The target is a group-specific protein from Macrococcus.

Target sequence: MKYYIASSFLNKEIVNETIKQLDDKGFTNTYNWTLNNKASNETELKNIGQTEFEAVKKSEVLIVILPGGKGTHIEMGIALGCGIQVVIAYFDDDFININNSATFYYLDNVSHIKVTEENVAESLYNFIVESDKR

Starting minibinder sequence: SRRRRLKVAARKLLRRLTYLMRQPSSPENRRQIAATLAGIAGVMAQMPPDDAANVRELLEAVKRELR

Here is the predicted structure of the unmutated complex.
Amino acid sequence: MKYYIASSFLNKEIVNETIKQLDDKGFTNTYNWTLNNKASNETELKNIGQTEFEAVKKSEVLIVILPGGKGTHIEMGIALGCGIQVVIAYFDDDFININNSATFYYLDNVSHIKVTEENVAESLYNFIVESDKR
Amino acid sequence: SRRRRLKVAARKLLRRLTYLMRQPSSPENRRQIAATLAGIAGVMAQMPPDDAANVRELLEAVKRELR
Repeated sequence: MKYYIASSFLNKEIVNETIKQLDDKGFTNTYNWTLNNKASNETELKNIGQTEFEAVKKSEVLIVILPGGKGTHIEMGIALGCGIQVVIAYFDDDFININNSATFYYLDNVSHIKVTEENVAESLYNFIVESDKR
Repeated sequence: SRRRRLKVAARKLLRRLTYLMRQPSSPENRRQIAATLAGIAGVMAQMPPDDAANVRELLEAVKRELR
């Protein structure tokens, strides 16, 4: 299972831990943006953007860990446009309620799972494996 | 471990701060933001210096990403 994790910088440690655990279970991360150096010019921004764009497009599932920012929601739009399944993991209802949700969260190819700090990777793995059996 | 519990506590407070800063401003919202910032400072004071520095970096990122 090829996957990309979209999230905000706030979640970079959670993203790295999740990548380690999912890859140990036989999934393949398409790109780890948390290891990027800060871009300081337009050429670097373009190269990062191209890498992330291609990494999302070649994934079989896009994982979103809320809260996300502008980049997260752009990446979700790319995945939806390519027909890629989206799984949204959230820690509390504040980020999934109608005041903080995009309408795109409710498309048929988008699933929501509630997670804890202790079970992010396990919950994602089990959900994706069960979804793939269908 | 205590170190992991402090990191988890800091992340929960940073998520709460993100939520509060995306809400309309009000006297109550501003009080909740101030309380959350105080909570973050309290957790940072209990952390090793490297962990506290990382929380500081994340806090600045949350402040910059506001709309």

Every structure and every effect on binding described here is predicted by computation, not measured.

## Variant 1: V8I

The edit V8I leaves predicted affinity essentially unchanged. This position on the binder's first helix rests against target E117 as either valine or isoleucine, and the extra carbon finds no new partner. The starting design remains the baseline.

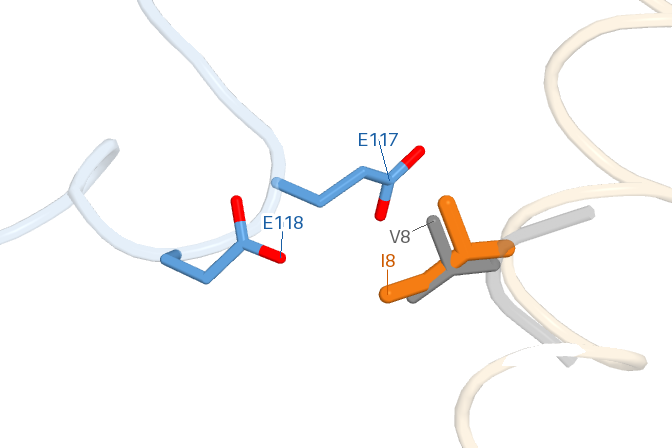
V8I beside target E117 and E118, with the old side chain gray, the new one orange and target residues blue. Only one of the repeated predictions is pictured each time, with dashes for its possible hydrogen bonds; some don't hold up in repeat predictions, and the text doesn't count them.

## Variant 2: K7N, L14W, Y19R, E57Q

Together, K7N, L14W, Y19R and E57Q bring a large predicted loss. The variant has no reliable placement on the target, so only the old contacts offer clues. Binder Y19 lies against target D94 and F95, and binder E57 forms a salt bridge with target K12 that neutral glutamine cannot make. Binder K7 and L14 only graze the target. The baseline stands.

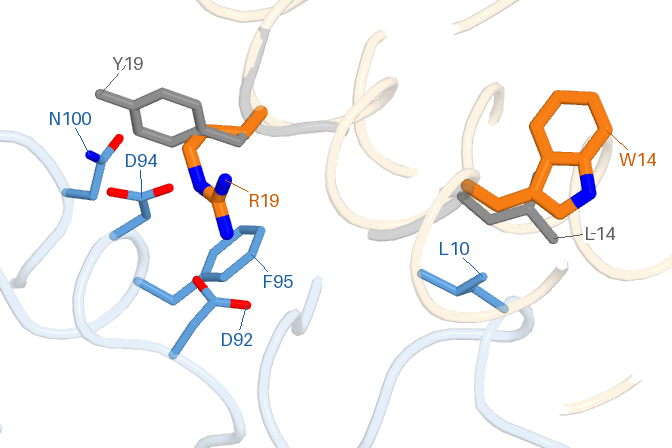
Y19R and L14W laid onto the earlier design's pose, near target L10, D94 and F95.

## Variant 3: T18F

Predicted affinity rises with T18F. On the first helix, threonine contacts target P67 and F95, whereas phenylalanine spans L10, P67 and G68. The broad ring probably covers this largely nonpolar loop surface better than a small polar side chain can. Elsewhere, binder R15 reaches target F95 and binder E65 hydrogen-bonds to target S8, while binder R22 loses its bond to the target backbone. T18F joins the baseline.

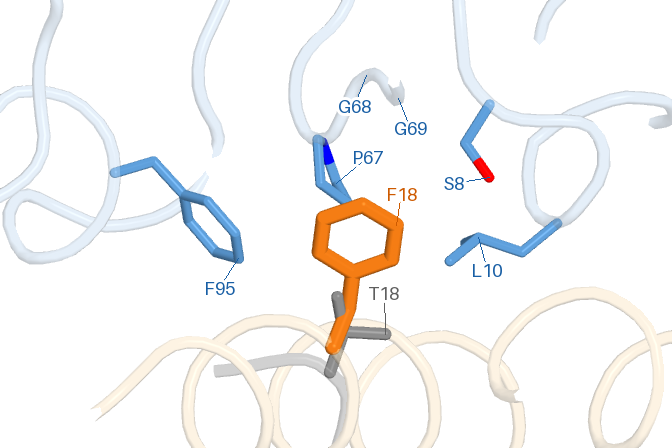
T18F among target L10, P67, G68 and F95.

## Variant 4: Y19F

Y19F is predicted to bind about as tightly as the baseline. Either ring at this first-helix position sits against target D94 and F95, which suggests that the tyrosine hydroxyl adds little. The baseline keeps tyrosine.

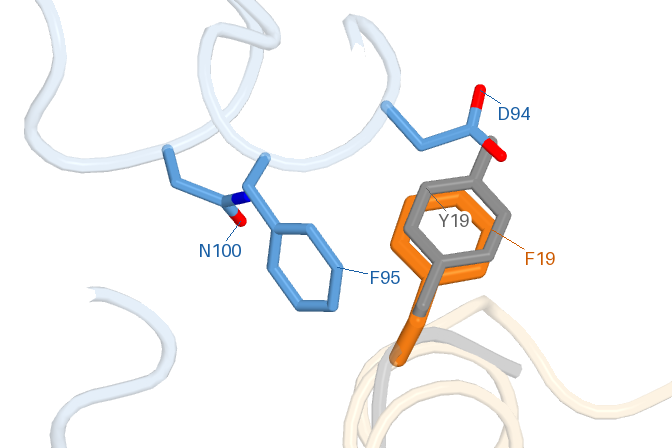
Y19F with target D94, F95 and N100.

## Variant 5: V8S, F18S, E57Y

Combining V8S, F18S and E57Y is predicted to weaken binding greatly. Serine at binder position 18 touches only target P67, giving up L10 and G68. On the third helix, binder Y57 stays against target F9 but lacks the salt bridge to K12. A new hydrogen bond from binder S8 to target E117 apparently cannot compensate, and all three edits are dropped.

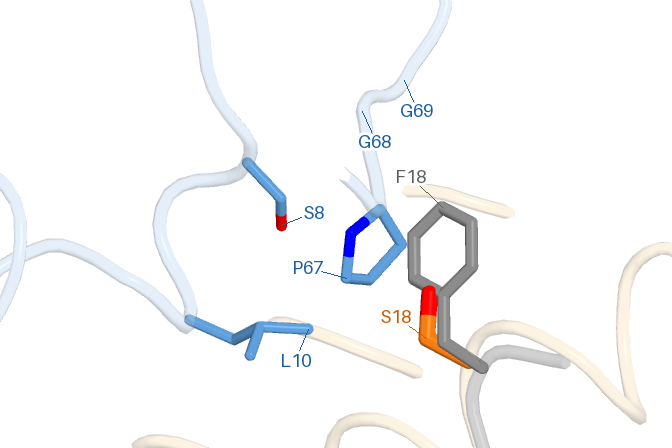
F18S facing target L10, P67 and G68.

## Variant 6: Q23H, L58V, E65M

With Q23H, L58V and E65M, predicted affinity falls sharply. Binder H23 preserves the hydrogen bond to target N100, so the cause more likely lies elsewhere. On the third helix, the shorter V58 keeps target F9 and trades K12 for L10, while M65, just beyond that helix, loses the hydrogen bond to target S8. The binder also loses its E57 salt bridge and the contact of A61 with target F9. The baseline is unchanged.

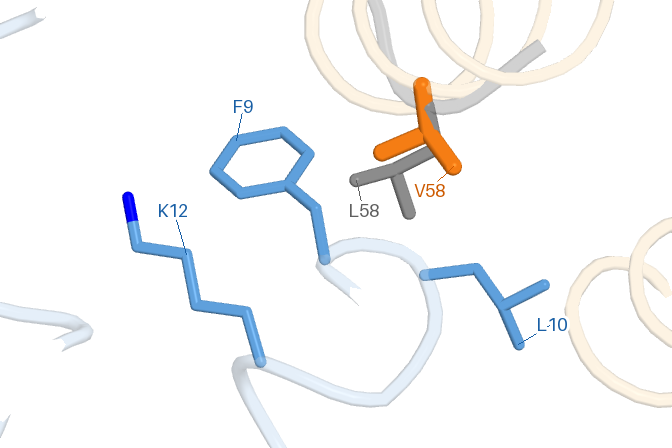
L58V next to target F9, L10 and K12.

## Variant 7: R11F, F18Y, L58F

The variant carrying R11F, F18Y and L58F is predicted to bind far more weakly. Phenylalanine at first-helix position 11 gives up salt bridges to target E13 and E117 and hardly reaches the surface. Binder F58 contacts target F9 and L10, but its neighbor E57 lets go of target F9 and K12. There are additions too: binder Y18 hydrogen-bonds to the backbone of target G69, and binder R67 reaches target S7, W33 and E52. The losses seem to outweigh them, and nothing is kept.

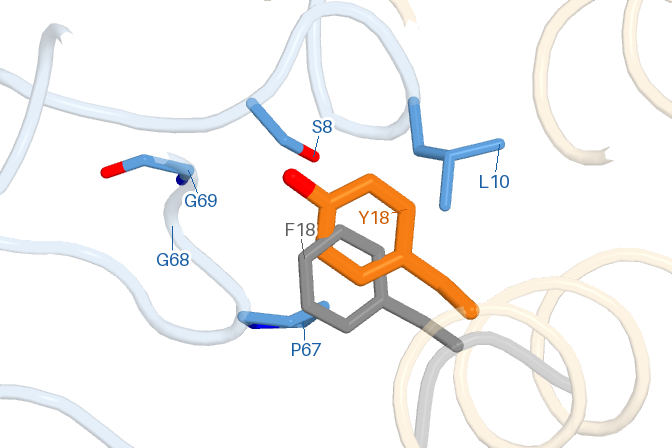
F18Y with target S8, L10, P67, G68 and G69.

## Variant 8: F18L, L58F, A61W

F18L, L58F and A61W give a predicted loss. Leucine at binder position 18 is hydrophobic, yet it retains only target P67. On the third helix, F58 touches just target F9, while W61 spreads over S8, F9, L10 and G69. This added bulk may disturb its neighbors, since binder E57, V62 and E65 each lose an interaction. The edits are set aside.

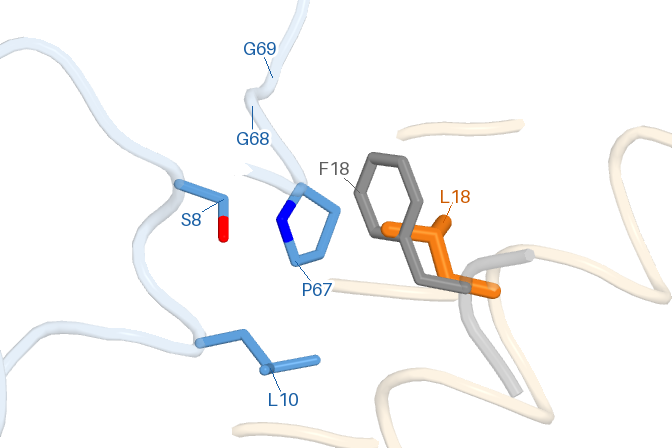
F18L near target L10, P67 and G68.

## Variant 9: R11P, R15I, E65R

Predicted affinity falls steeply with R11P, R15I and E65R, and no dependable complex emerges. In the baseline, both first-helix arginines pair with target E117, and R15 also lies along target P67, F91 and F95. The edits remove those charges and replace the glutamate that bonds to target S8. Proline may also distort the helix. The baseline stays as it is.

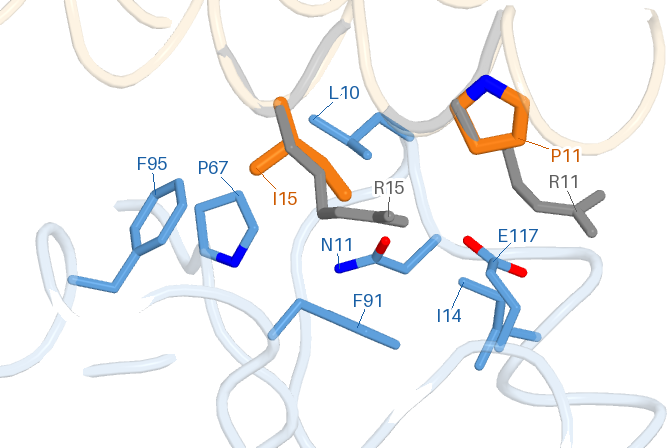
R15I and R11P laid onto the earlier design's pose, with target I14, P67, F91, F95 and E117.

## Variant 10: V8I, Y19F, L58R, L66E

The set V8I, Y19F, L58R and L66E is predicted to strengthen binding. Where binder L58 touches target F9 and K12, arginine lies along F9, L10 and E13, hydrogen-bonds to the L10 backbone and forms a salt bridge with E13. Its hydrocarbon stem and charged tip seem suited to a greasy patch bordered by an acid.

V8I and Y19F preserve their contacts and are each neutral alone, and binder E66 has no lasting target contact. L58R is thus a plausible contributor, though it is not tested by itself. All four edits enter the baseline.

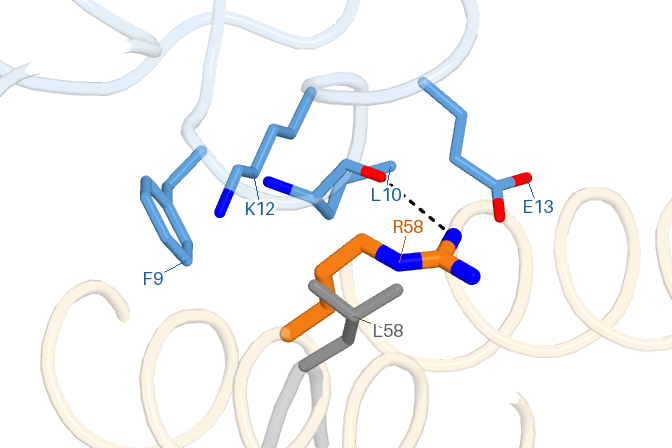
L58R alongside target F9, L10, K12 and E13.

## Variant 11: R11G, R15P, F18M, Q23R

A large predicted loss follows R11G, R15P, F18M and Q23R. How this variant would sit on the target is uncertain. It removes the salt bridges of binder R11 and R15 along with the ring at 18, and glycine and proline both tend to destabilize helices. Binder Q23 only brushes target N100 in the baseline, so it has less to lose. No edit is retained.

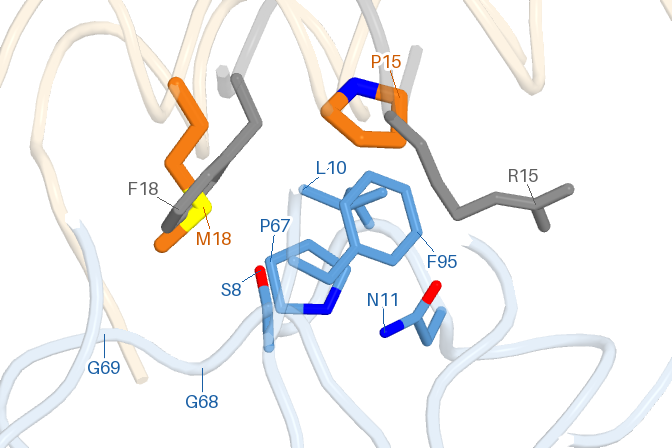
R15P and F18M with target L10, P67, G68 and F95.

## Variant 12: R11Q, P27D, N54S

With R11Q, P27D and N54S, the binder is predicted to bind more tightly. Glutamine at 11 surrenders salt bridges to target E13, E17 and E117, but stays against I14 and hydrogen-bonds to N11 and the L10 backbone. Well-placed neutral bonds can apparently stand in for charge pairs here. On the third helix, binder S54 hydrogen-bonds to target E13, which the baseline's asparagine only skims. Binder D27, on the second helix, makes no persistent contact. The gain belongs to the three edits jointly, and they define the new baseline.

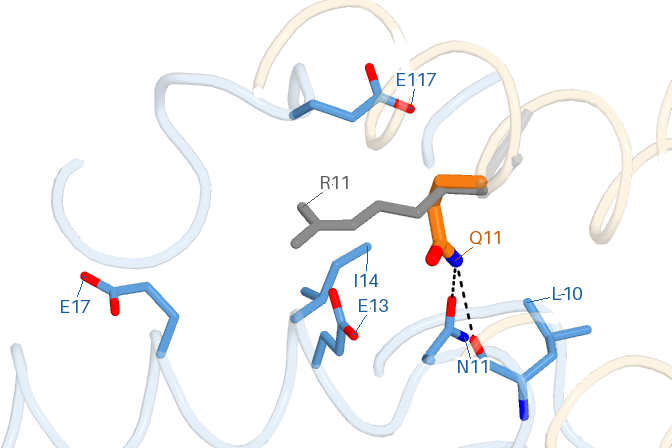
R11Q among target L10, N11, E13, I14, E17 and E117.

## Variant 13: R4K, F18L, S54R, R67L

R4K, F18L, S54R and R67L are predicted to weaken binding severely. In the baseline, the binder's terminal R67 forms salt bridges with target E52 and E75, hydrogen-bonds to Y4 and the G69 backbone, and rests against S8, F9 and W33. Leucine holds none of these. Binder L18 again misses target L10 and G68. These losses probably outweigh the salt bridge from binder R54 to target E13, while position 4 stays peripheral. The baseline holds.

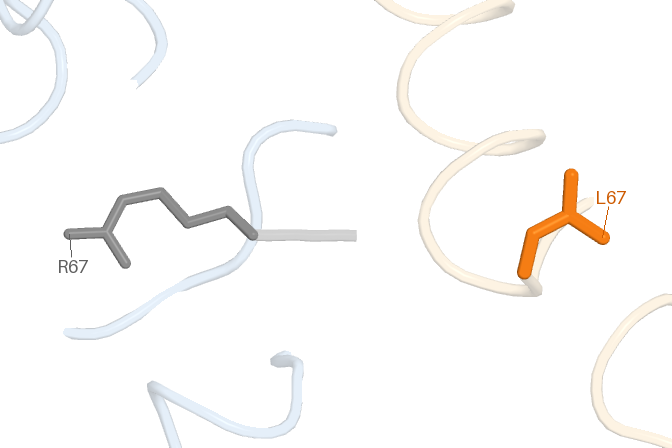
R67L, with the old binder laid onto the new pose and no target residue close enough to draw.

## Variant 14: R15V, F18E, E66H

Predicted affinity falls a long way with R15V, F18E and E66H. The model offers no trustworthy bound arrangement. Valine cannot reproduce binder R15's salt bridge to target E117, and glutamate at 18 would bring a charge onto target L10 and P67, which is likely costly. Binder E66 has only a glancing contact to lose. The variant is discarded.

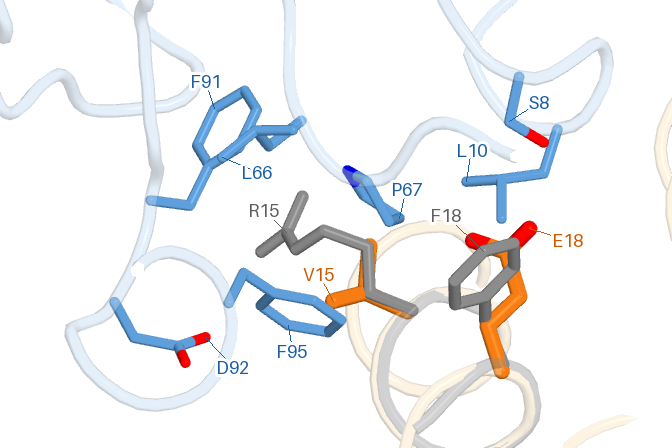
R15V and F18E laid onto the earlier design's pose, near target L10, P67, F91 and F95.

## Variant 15: R15L

R15L alone produces a large predicted loss. Leucine keeps the contacts with target P67, F91 and F95 and even adds L10, but the salt bridge to E117 disappears. Binder Q11 and R58 also lose their hydrogen bonds to the backbone of target L10. Hydrophobic contact therefore seems insufficient here, and the charge pair may help hold the binder in register. R15 stays.

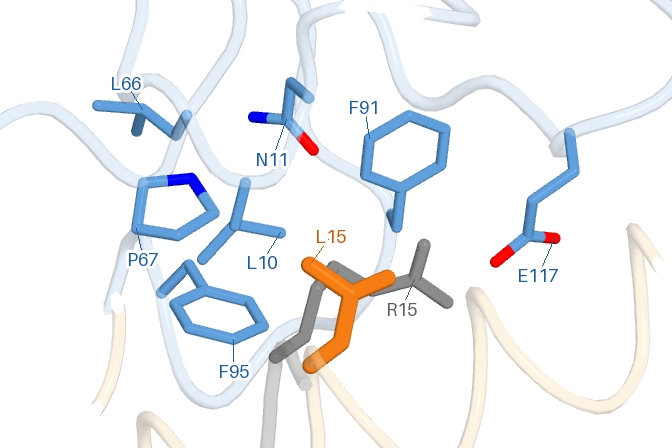
R15L surrounded by target L10, P67, F91, F95 and E117.

## Variant 16: F19Y, R22A, R58E

The combination of F19Y, R22A and R58E is predicted to bind much more weakly. Glutamate at binder position 58 faces target E13 with a like charge, and the hydrogen bond from binder S54 to that residue is lost as well. Repulsion is the likeliest explanation, though it is not isolated: binder R22 has no stable contact, and Y19 keeps its packing while adding hydrogen bonds to target D94 and N100. The baseline is retained.

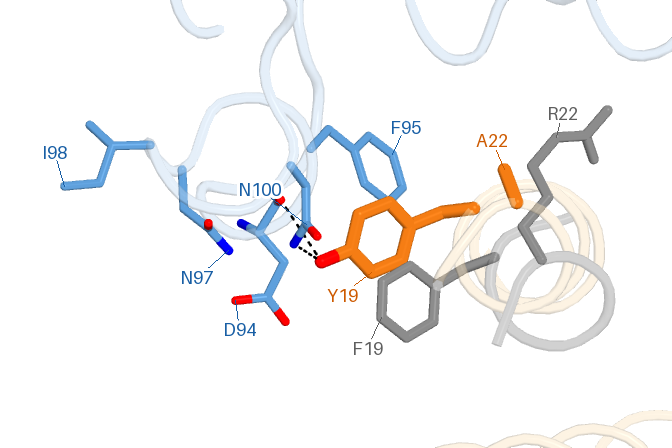
F19Y and R22A near target D94, F95 and N100.

## Variant 17: I8V, R15T, A61I, R67N

I8V, R15T, A61I and R67N lead to a heavy predicted loss. Binder T15 still touches target P67 and F95 but loses F91 and the E117 salt bridge, and binder N67 abandons the whole terminal network. Binder V8 slips off target E117, while I61 stays on target F9. Removing either arginine could account for much of the drop. None of these edits carries forward.

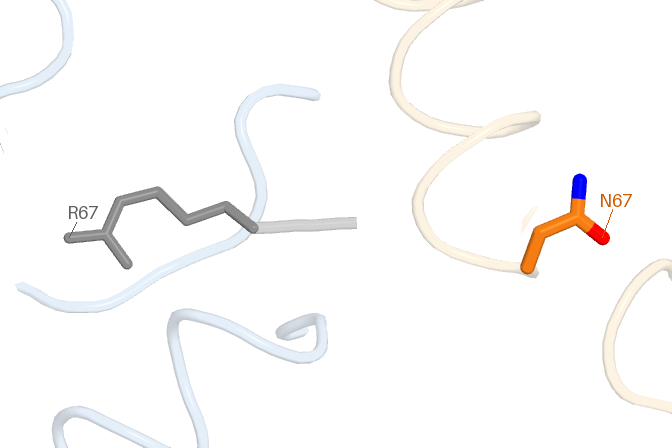
R67N, with the old binder laid onto the new pose and no target residue near enough to show.

## Variant 18: I8R, M21R, R58L, E66D

Predicted affinity falls with I8R, M21R, R58L and E66D. Leucine at binder position 58 still covers target F9 and L10 but cannot make arginine's backbone hydrogen bond or salt bridge, and binder Q11 and S54 each lose a hydrogen bond. A new salt bridge from binder R8 to target E118 seems not to offset this. Binder positions 21 and 66 make little or no contact. The baseline does not change.

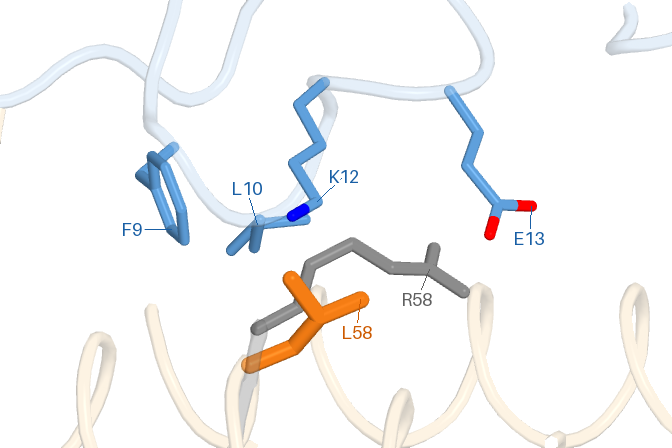
R58L beside target F9, L10, K12 and E13.

## Variant 19: L14A

The single edit L14A is predicted to weaken binding. On the first helix, leucine presses against target L10, which alanine scarcely reaches. Lost hydrophobic contact is the simplest explanation, and L14 is kept.

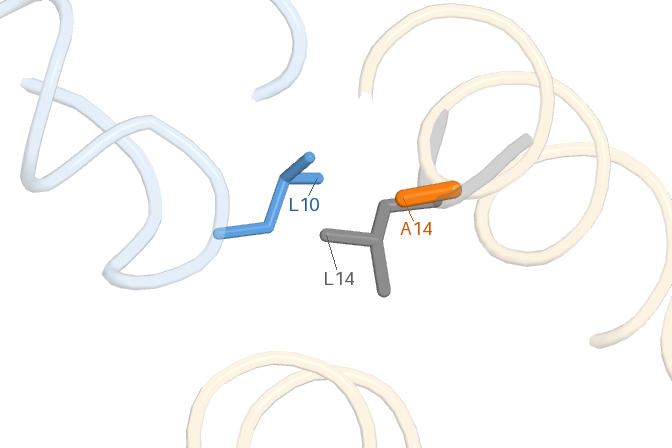
L14A opposite target L10.

## What this target wants from a binder

The best design is variant 12, predicted to bind far more tightly than the start. It carries V8I, R11Q, T18F, Y19F, P27D, N54S, L58R and L66E.

Final sequence: SRRRRLKIAAQKLLRRLFFLMRQPSSDENRRQIAATLAGIAGVMAQMPPDDAASVRERLEAVKREER

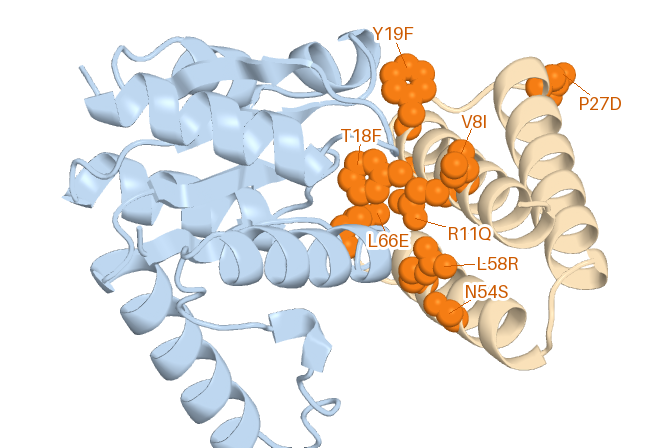
The final complex, with the target pale blue, the binder pale orange and side chains that differ from the start as orange spheres.

The predictions favor a first helix that covers the target's nonpolar L10, P67, F91 and F95. Single edits give the firmest evidence: phenylalanine at binder position 18 for broad coverage, leucine at 14 to reach target L10, and arginine at 15 to combine packing with a salt bridge to target E117. Position 19 accepts phenylalanine or tyrosine, and position 8 valine or isoleucine.

The remaining preferences rest on grouped edits and are less certain. They point to arginine at binder position 58, across target F9, L10 and E13, and arginine at 67, reaching target W33, E52 and E75. Glutamine at 11 and serine at 54 supply hydrogen bonds, and glutamate at 57 pairs with target K12.

The predictions disfavor replacing the binder's R15 or shrinking L14. With less certainty, they also argue against smaller or charged side chains at 18, an acid at 58, the loss of R67, and proline or glycine within the first helix.